Client: The target is an FMN-dependent NADH:quinone oxidoreductase from Bacillales: MKVLYINSNPKPLDQSFGLRLGRHFLNELSNQNENIEIETVNLYEENIPLIDADVLDAWGKLAAGLELSPSQVEKTTRMGEILEQFLSADMYVFNTPMWNLSYPPMLKAYIDNVVMAGKTFKYTENGPQGLLGEKTAVHIQSRGGVYSEGPAQSFEFTNGYLRGVMAFIGITDYHHVYTEGMAAAPDRAEDILDAARETASVLAKELVSAKRNA

The starting binder is a nanobody: QLQLQESGPGLVKPSETLSLTCTVSGGIFNHFFIYWSWIRQPPGKGLEWIGHISFKGSTDYNPSLENRVTISVDTSKNQFSLKLSSVTAADTAVYYCAREVFGGLGFPPSEYRGQGTLVTVSS

The predicted pose of the binder on its target:
């Protein structure tokens, strides 16, 4: 089983509850099955092309049968490499902080590279159809406030988006593991993280067991 | 300038295999966002998509034809081909090769079609 760990958090590990939670989840996966291969993508350290004017022009040129510039060839080739890496994995683990009620911008840039017609979805006479139905997605998140319930619940825009995009490309086996409320109770932050670690451990065991029985 | 040229026999006997080759000149052949496709138009009917292939050999076929269709690619010659087995008179059509370009959601796909070649299935 190949796991792609997609990290959108540029902080050092020791400065992020979310990164510590993600590391724990990955360790638990490896403990359950020594043959699990984990490949890490650090979105703030790697070349992740944006869909920009240069890319749009390149797509237009491809459609018209025209030559791409050397820069356009390089950029669209890199976009293809990112997509091939994505397609090669069985499980995706997204580690995302909540920045301004949403994701860091490099996560959106990454998503733009992996939602592609003919590769992750296809057009049909009945509309788009996802192609990745046998894969799993896990969303690992930390958030200082409480967004799972109460008055801030209506400001939770991260999980719905990622679940929706995963479902659009055919990934309905989607799991969200989060730790929250540490800003409201800083003296209990480690206990809150430990509870989330327990949840992550249970999930890791279930996911490895489900892949063995599938 | 991109050019797609279909070639192959214009007459095929029933029960035999229809075989066509498309030679691509100009433009990029090996690209992640390009698929090479075959389309046909029987007399008096609309266009029917047969299938496509990527430069790495990944295929997708029209379900109505998939049991009889093989599409292949030769990147060293910038060519791709169609084999349609067990043909009948219903397979008489103008056959086109085409280049399809796909992008992300919200970017409409495009098609550049060759001139086409008539293939008649007849004794």
């Amino acid at each position: 089983m190949k796991v792609l760990y997609i990290n959108s958090n540029p902080k050092p590990l020791d400065q992020s509850f979310g990164l510590r939670l993600g590391r724990h989840f990955l360790n638990e996966l490896s403990n359950q099955n020594e043959n699990i291969e984990i490949e890490t993508v650090n979105l703030y350290e790697e070349n992740i092309p944006l869909i920009d004017a240069d890319v749009l022009d390149a797509w237009g040129k491809l459609a018209a049968g025209l030559e791409l510039s050397p820069s356009q060839v390089e950029k669209t080739t890199r976009m293809g490499e990112i997509l091939e890496q994505f397609l090669s994995a069985d499980m995706y683990v997204f580690n995302t902080p909540m920045w301004n009620l949403s994701y860091p911008p490099m996560l959106k840039a990454y998503i733009d590279n992996v939602v592609m017609a003919g590769k992750t979805f296809k057009y049909t006479e009945n509309g788009p159809q996802g192609l990745l139905g046998e894969k799993t997605a896990v969303h690992i998140q930390s958030r200082g406030g409480v967004y799972s319930e109460g008055p801030a619940q209506s400001f939770e825009f991260t999980n719905g988006y990622l679940r929706g995009v995963m479902a659009f490309i055919g990934i309905t086996d989607y799991h969200h593991v989060y730790t929250e409320g540490m800003a409201a109770a800083p003296d209990r932050a480690e206990d809150i993280l430990d509870a989330a670690r327990e949840t992550a451990s249970v999930l890791a065991k279930e996911l490895v067991s489900a892949k063995r029985n599938a | 300038q991109l050019q797609l040229q279909e070639s192959g026999p214009g007459l095929v006997k029933p029960s035999e295999t229809l075989s066509l080759t498309c030679t691509v000149s100009g433009g990029i052949f090996n690209h992640f966002f390009i698929y090479w496709s075959w389309i046909r138009q029987p007399p008096g009917k609309g266009l029917e998509w047969i299938g496509h292939i990527s430069f790495k050999g990944s295929t997708d076929y029209n379900p109505s034809l998939e049991n009889r269709v093989t599409i292949s690619v030769d990147t060293s010659k910038n060519q791709f081909s169609l084999k349609l087995s067990s043909v009948t008179a219903a397979d008489t059509a103008v056959y086109y090769c085409a280049r399809e370009v796909f992008g992300g959601l919200g970017f409409p796909p495009s098609e550049y079609r060759g001139q086409g070649t008539l293939v008649t299935v007849s004794s």

Where does it sit?

Consultant: On a helical patch of the target that includes Trp59, Leu62, Thr76 and Glu84, and on the neighboring stretch from Met116 to Tyr123. The binder reaches these mainly through CDR1 and CDR3. Numbering is sequential along each chain, with no antibody scheme. Every structure and outcome here is computed, and none has been tested experimentally.

Client: Binder Phe32, in CDR1, rests against target Gly80, Leu83, Glu84 and Lys119. Does Phe32Glu damage the interface?

Consultant: Yes, predicted binding suffers, so the start remains the incumbent, our best design so far. The mutant has no reliable pose, but repulsion between the new carboxylate and target Glu84 is a plausible cause.

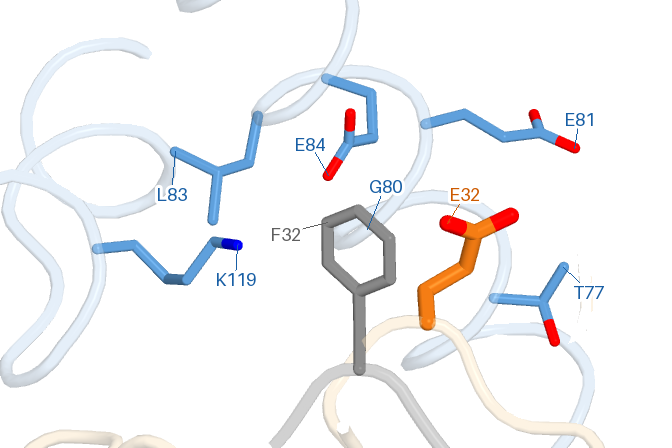
Phe32Glu, with the old side chain gray, the new one orange, and target residues including Gly80, Glu84 and Lys119 blue. These views use one predicted model apiece and draw its polar contacts as dashes; the text counts only contacts that most of the models share.

Client: Would Phe32Ser, removing that same ring, count as affinity-maturing in the predictions?

Consultant: No, computed affinity stays about flat, and Phe32 stays. Serine touches only target Gly80. Since the ring seems dispensable, glutamate's problem is probably its charge.

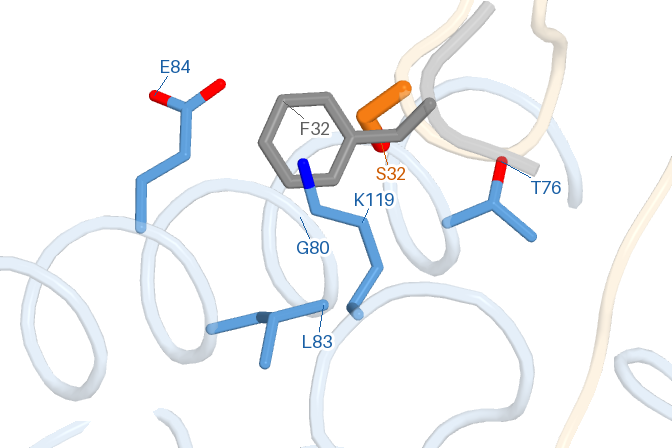
Phe32Ser beside target Gly80, Leu83, Glu84 and Lys119.

Client: Binder Tyr35, in CDR1, hydrogen-bonds to the target's Gly118 backbone and leans on Lys119. I'm deciding whether to order Tyr35Phe. Is it expected to bind better or worse?

Consultant: Neither, it's predicted to be about the same, so the incumbent stands. Phenylalanine still meets target Lys119 but lacks the hydroxyl, suggesting that the hydrogen bond contributes little.

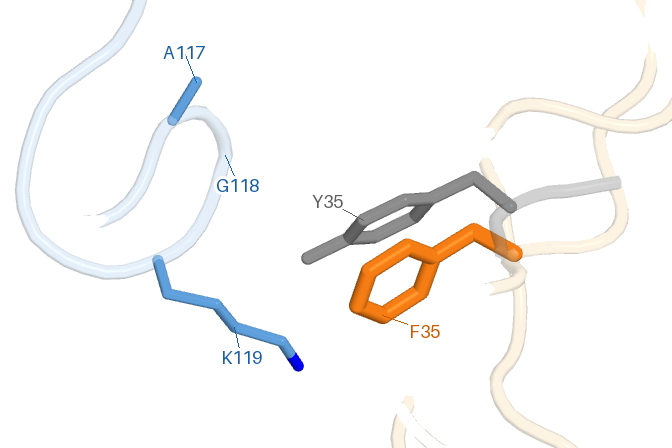
Tyr35Phe near target Ala117, Gly118 and Lys119.

Client: Binder Ile34, in CDR1, contacts target Leu62, while Ser110, in CDR3, grazes target Ala63. What is the predicted consequence of Ile34Tyr+Ser110Leu?

Consultant: Decline. Neither swap is kept. Both add bulk and might crowd the interface, but the mutant's placement is too uncertain to show that, and neither can be blamed individually.

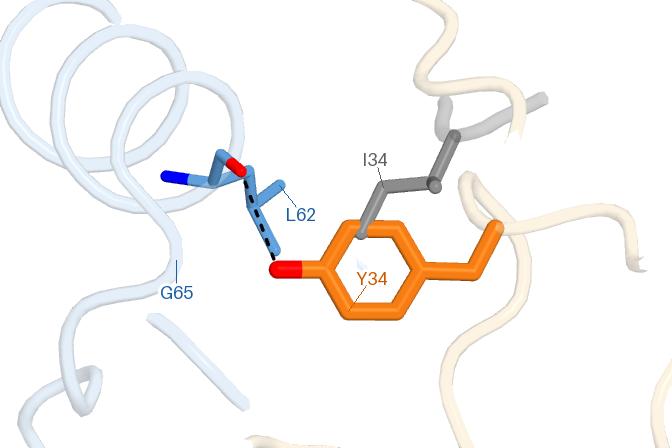
The Ile34Tyr swap near target Leu62 and Gly65.

Client: Back to binder Tyr35 and its contacts with target Gly118 and Lys119. Does Tyr35Met harm the interface?

Consultant: No, binding is expected to hold, and the incumbent is unchanged. Methionine loses the hydrogen bond and only brushes target Lys119, so the ring also appears optional here.

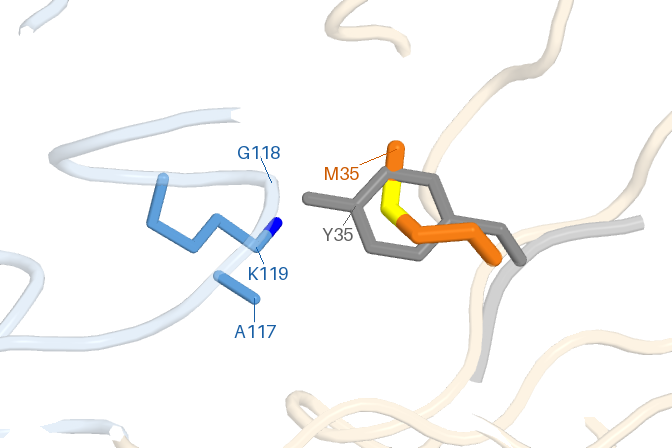
Tyr35Met near target Ala117, Gly118 and Lys119.

Client: Binder Phe33, in CDR1, nestles among target Trp59, Leu62, Thr76, Met79 and Met116. Gly103, in CDR3, hydrogen-bonds to target Ala117, backbone to backbone. Is Phe33Leu+Gly103Asp predicted to mature affinity?

Consultant: No, it sharply erodes predicted affinity and is dropped. No dependable bound arrangement emerges. Leucine may underfill the hydrophobic pocket, or aspartate may disturb a turn suited to glycine; this pair can't separate those possibilities.

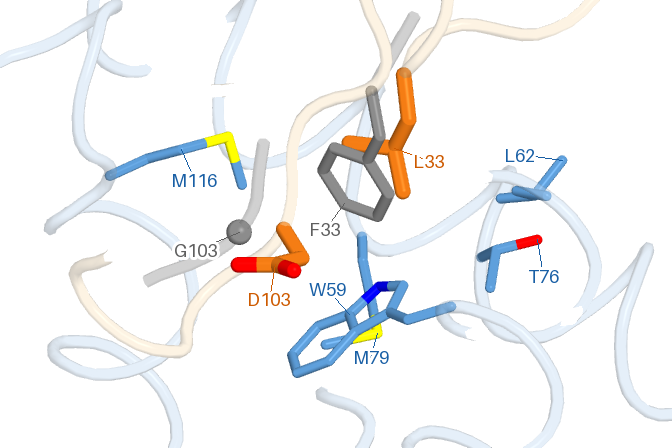
Phe33Leu+Gly103Asp with target Trp59, Leu62, Thr76, Met79 and Met116.

Client: Binder Phe102, in CDR3, lies against target Ala117. Should I expect Phe102Leu to bind better or worse than the incumbent?

Consultant: Better; modelled binding improves, and this mutant becomes the incumbent. Leucine contacts target Met116 and Lys119, and its backbone hydrogen-bonds to target Trp59. The smaller, still hydrophobic side chain may let the loop settle more favorably.

Elsewhere, binder Asp60 gains a salt bridge to target Lys119, binder Phe32 trades target Leu83 for Thr77 and Glu81, and binder Val101 leaves target Ala63.

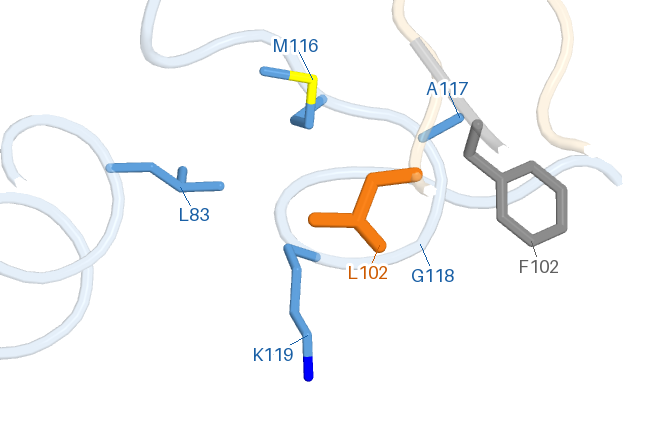
Phe102Leu beside target Met116, Ala117, Gly118 and Lys119.

Client: Binder Phe107, in CDR3, now touches target Ile51, Leu56 and Trp59. What is the predicted effect of Phe107Tyr?

Consultant: None. The incumbent stays. Tyrosine keeps only the contact with target Trp59, which suggests that the ring's other hydrophobic contacts bring little net benefit.

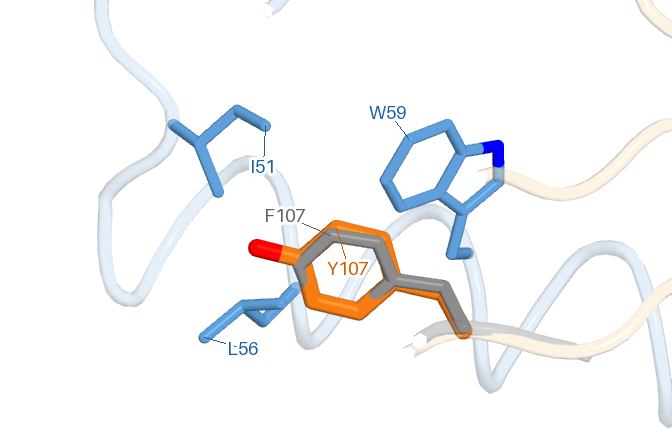
Phe107Tyr with target Ile51, Leu56 and Trp59.

Client: Binder Arg99, in CDR3, hydrogen-bonds to the backbone of target Leu62 and Ala63. Does Arg99Leu damage the interface?

Consultant: Yes, binding is predicted to suffer, so arginine stays. Leucine merely skims target Leu62. Arginine probably suits the carbonyl oxygens exposed at the end of this helix, to which a leucine side chain can donate no hydrogen bonds.

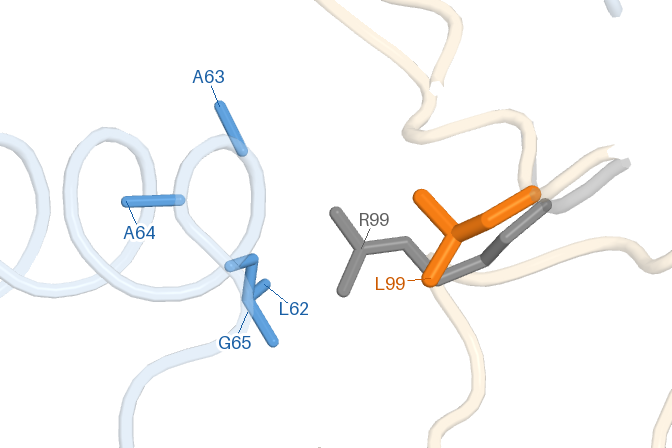
Arg99Leu near target Leu62, Ala63, Ala64 and Gly65.

Client: Binder Phe32 now sits against target Thr77, Gly80 and Glu81, while Trp36, also in CDR1, has no persistent target contact. Would Phe32Tyr+Trp36Tyr be expected to mature affinity?

Consultant: Yes, computed affinity rises, and both swaps join Leu102 in the incumbent. Binder Tyr32 keeps those contacts and reaches target Glu84, while binder Tyr36 still makes no lasting contact. Binder Gly27 gains a backbone hydrogen bond with target Gly65, though binder Arg99 loses its bond to target Ala63 and binder Phe107 leaves target Leu56.

A neutral hydroxyl may suit the acidic surface by position 32, and position 36 may influence the loop's shape. Neither swap can take sole credit.

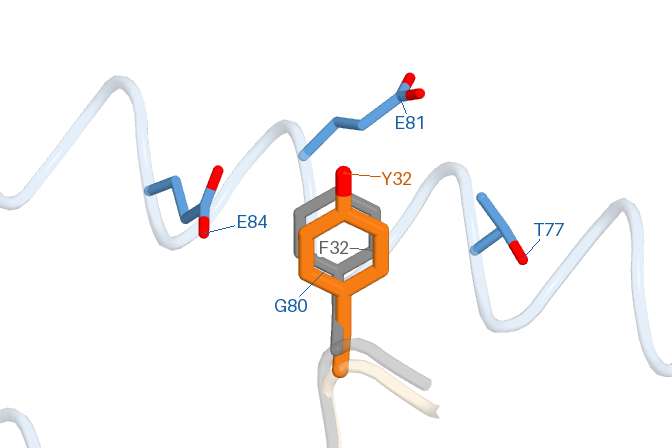
The Phe32Tyr swap beside target Thr77, Gly80, Glu81 and Glu84.

Client: That leaves binder Phe107 on target Ile51 and Trp59. If I order Phe107Gly, should I expect better or worse binding?

Consultant: Better; predicted binding improves, and Gly107 enters the incumbent. Glycine itself only grazes target Ala117 and Tyr123, but its neighbors rearrange. Binder Leu105 moves from target Phe168 to Ile51. Target Tyr123 gains a hydrogen bond with the binder's Gly106 backbone and meets binder Pro108 in place of Pro109. Binder Tyr35 loses a hydrogen bond to target Lys119.

Since tyrosine at 107 changes little, the likely explanation is that shedding the ring and adding flexibility lets CDR3 fit differently.

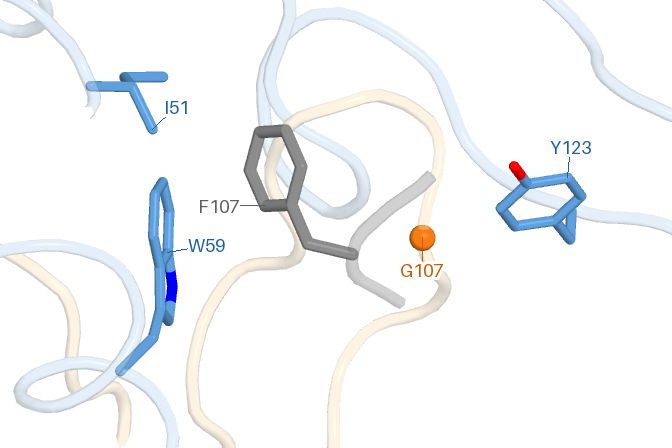
Phe107Gly with target Ile51, Trp59 and Tyr123.

Client: Binder Ile28, in CDR1, makes glancing contact with target Leu62. A verdict on the predicted effect of Ile28Val?

Consultant: None. Ile28 stays. Valine rests more fully on target Leu62, but these similar branched side chains seem interchangeable here.

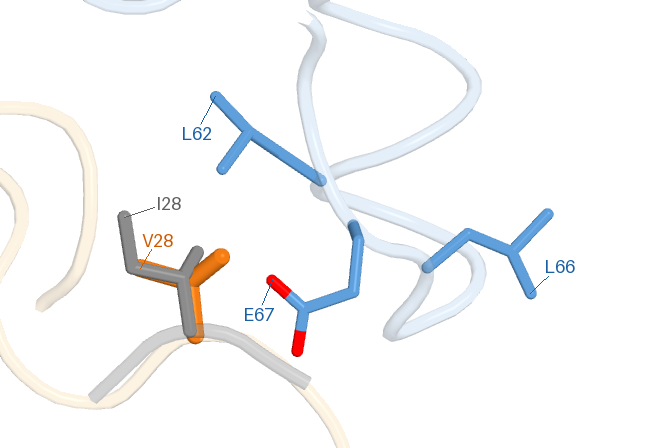
Ile28Val near target Leu62, Leu66 and Glu67.

Client: Binder His31, in CDR1, lies against target Leu62 and Thr76 and hydrogen-bonds to the latter. Does His31Val hurt the interface?

Consultant: Yes, modelled binding suffers badly, and histidine is retained. Valine keeps target Leu62 but loses Thr76. Binder Leu2 and Gly27 part from target Gly65, and binder Leu102 loses its bond to target Trp59, despite new CDR3 contacts with target Trp59, Ala63 and Met116. Histidine's polar ring probably anchors CDR1 in a way that valine cannot.

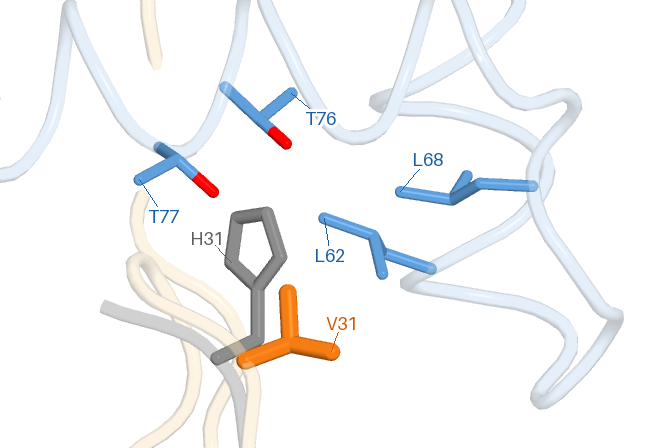
His31Val among target Leu62, Leu68, Thr76 and Thr77.

Client: Binder Tyr32 touches target Thr77, Gly80 and Glu81. Binder Leu102 meets target Gly118 and Lys119, with its backbone bonded to Trp59. Would restoring both phenylalanines, Tyr32Phe+Leu102Phe, be predicted to mature affinity?

Consultant: No, expected affinity erodes severely, so the incumbent stands. Binder Phe32 keeps its position's contacts and adds target Glu84, whereas binder Phe102 retains only target Lys119. Binder Tyr35 replaces His52 in bonding to that lysine, and binder Pro109 leaves target Ala117.

The earlier Phe102Leu result makes position 102 a reasonable suspect, but this pair doesn't show how the loss divides.

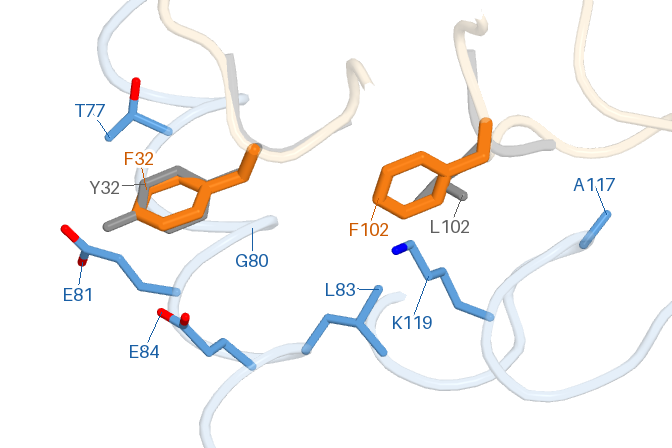
Tyr32Phe+Leu102Phe with target Thr77, Gly80, Glu81, Glu84, Ala117 and Lys119.

Client: Binder Phe33 is surrounded by target Trp59, Leu62, Thr76, Met79, Gly80 and Met116. Is Phe33Asn expected to bind better or worse than the incumbent?

Consultant: Worse; computed binding drops, and the swap is set aside. Asparagine reaches only target Leu62, and the bond from binder Leu102 to target Trp59 disappears. A small polar amide is probably a poor filler for this largely hydrophobic pocket.

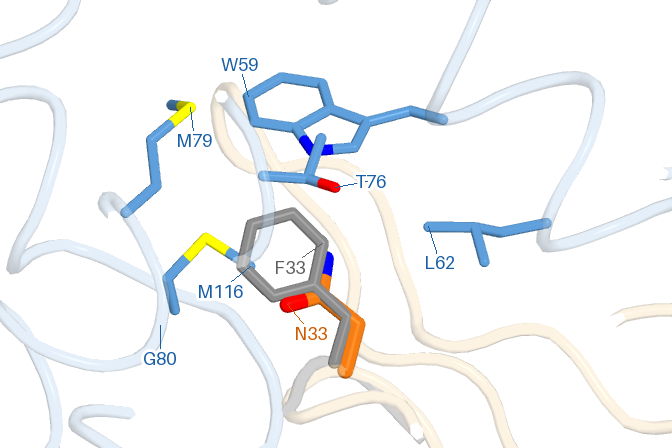
Phe33Asn among target Trp59, Leu62, Met79 and Met116.

Client: In the binder's CDR2, His52 hydrogen-bonds to target Lys119, and Lys56 forms a salt bridge with target Glu84. What is the predicted consequence of His52Asp+Lys56His?

Consultant: None. Neither swap is carried forward. Binder Asp52 forms a salt bridge with target Lys119, while binder His56 touches and hydrogen-bonds to target Glu84. Gaining a charge pair at one position may offset losing it at the other, or both swaps may simply matter little.

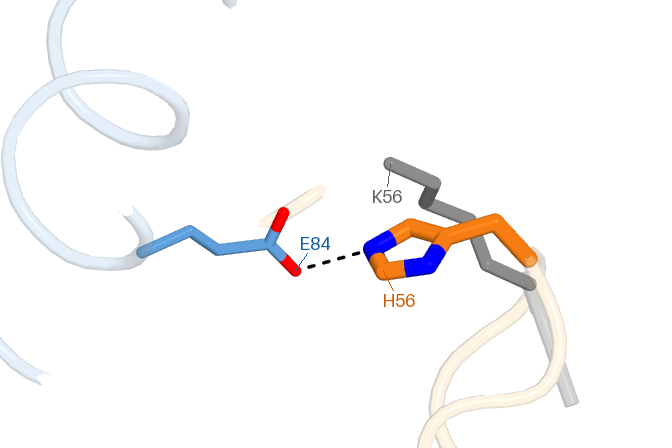
The Lys56His swap beside target Glu84.

Client: Consider binder Phe33 again, in its pocket by target Trp59, Leu62, Met79 and Met116. Does Phe33Lys damage the interface?

Consultant: Yes, predicted binding suffers greatly, and Phe33 stays. Lysine still touches target Trp59 and Leu62 but misses the rest of the pocket, and binder Tyr32 shifts from target Thr77 and Glu81 to Met79 and Leu83. Placing a charge in nonpolar surroundings likely adds to the cost of losing the ring.

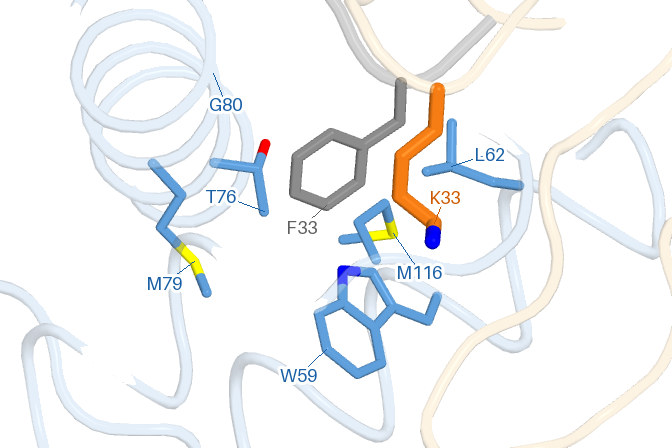
Phe33Lys among target Trp59, Leu62, Met79 and Met116.

Client: Which design comes out best overall?

Consultant: The incumbent carrying Phe32Tyr+Trp36Tyr+Phe102Leu+Phe107Gly. Its predicted binding is far better than the start's, with moderate confidence in the modelled interface. Its sequence is: QLQLQESGPGLVKPSETLSLTCTVSGGIFNHYFIYYSWIRQPPGKGLEWIGHISFKGSTDYNPSLENRVTISVDTSKNQFSLKLSSVTAADTAVYYCAREVLGGLGGPPSEYRGQGTLVTVSS

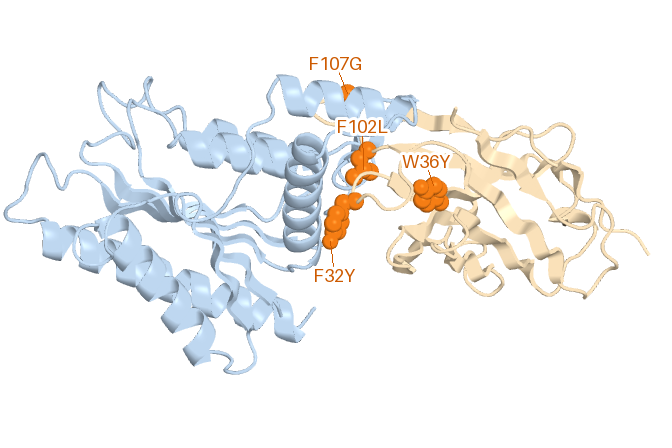
The whole final complex, with the target pale blue, the binder pale orange, and side chains that differ from the start as orange spheres.

Client: So what does this target want from a binder?

Consultant: The predictions favor a CDR1 anchored by Phe33, whose ring fills the hydrophobic pocket around target Trp59, Leu62 and Met79, and by His31, which hydrogen-bonds to target Thr76. Binder Tyr32 and Tyr36 are favored as a pair. In CDR3, they favor Arg99 as a donor to the target's Leu62 backbone, leucine over phenylalanine at 102, and glycine at 107, with the loop's backbone bonding to target Trp59, Ala117 and Tyr123.

Binder positions 28 and 35 tolerate the swaps tried, as do 52 and 56 when changed together. The predictions argue against a negative charge at binder position 32, a small polar or charged residue at 33, and aliphatic replacements for His31 or Arg99. They also disfavor Ile34Tyr+Ser110Leu and Phe33Leu+Gly103Asp as pairs. Aromatic bulk appears useful in the pocket at 33, while smaller residues fare better at 102 and 107.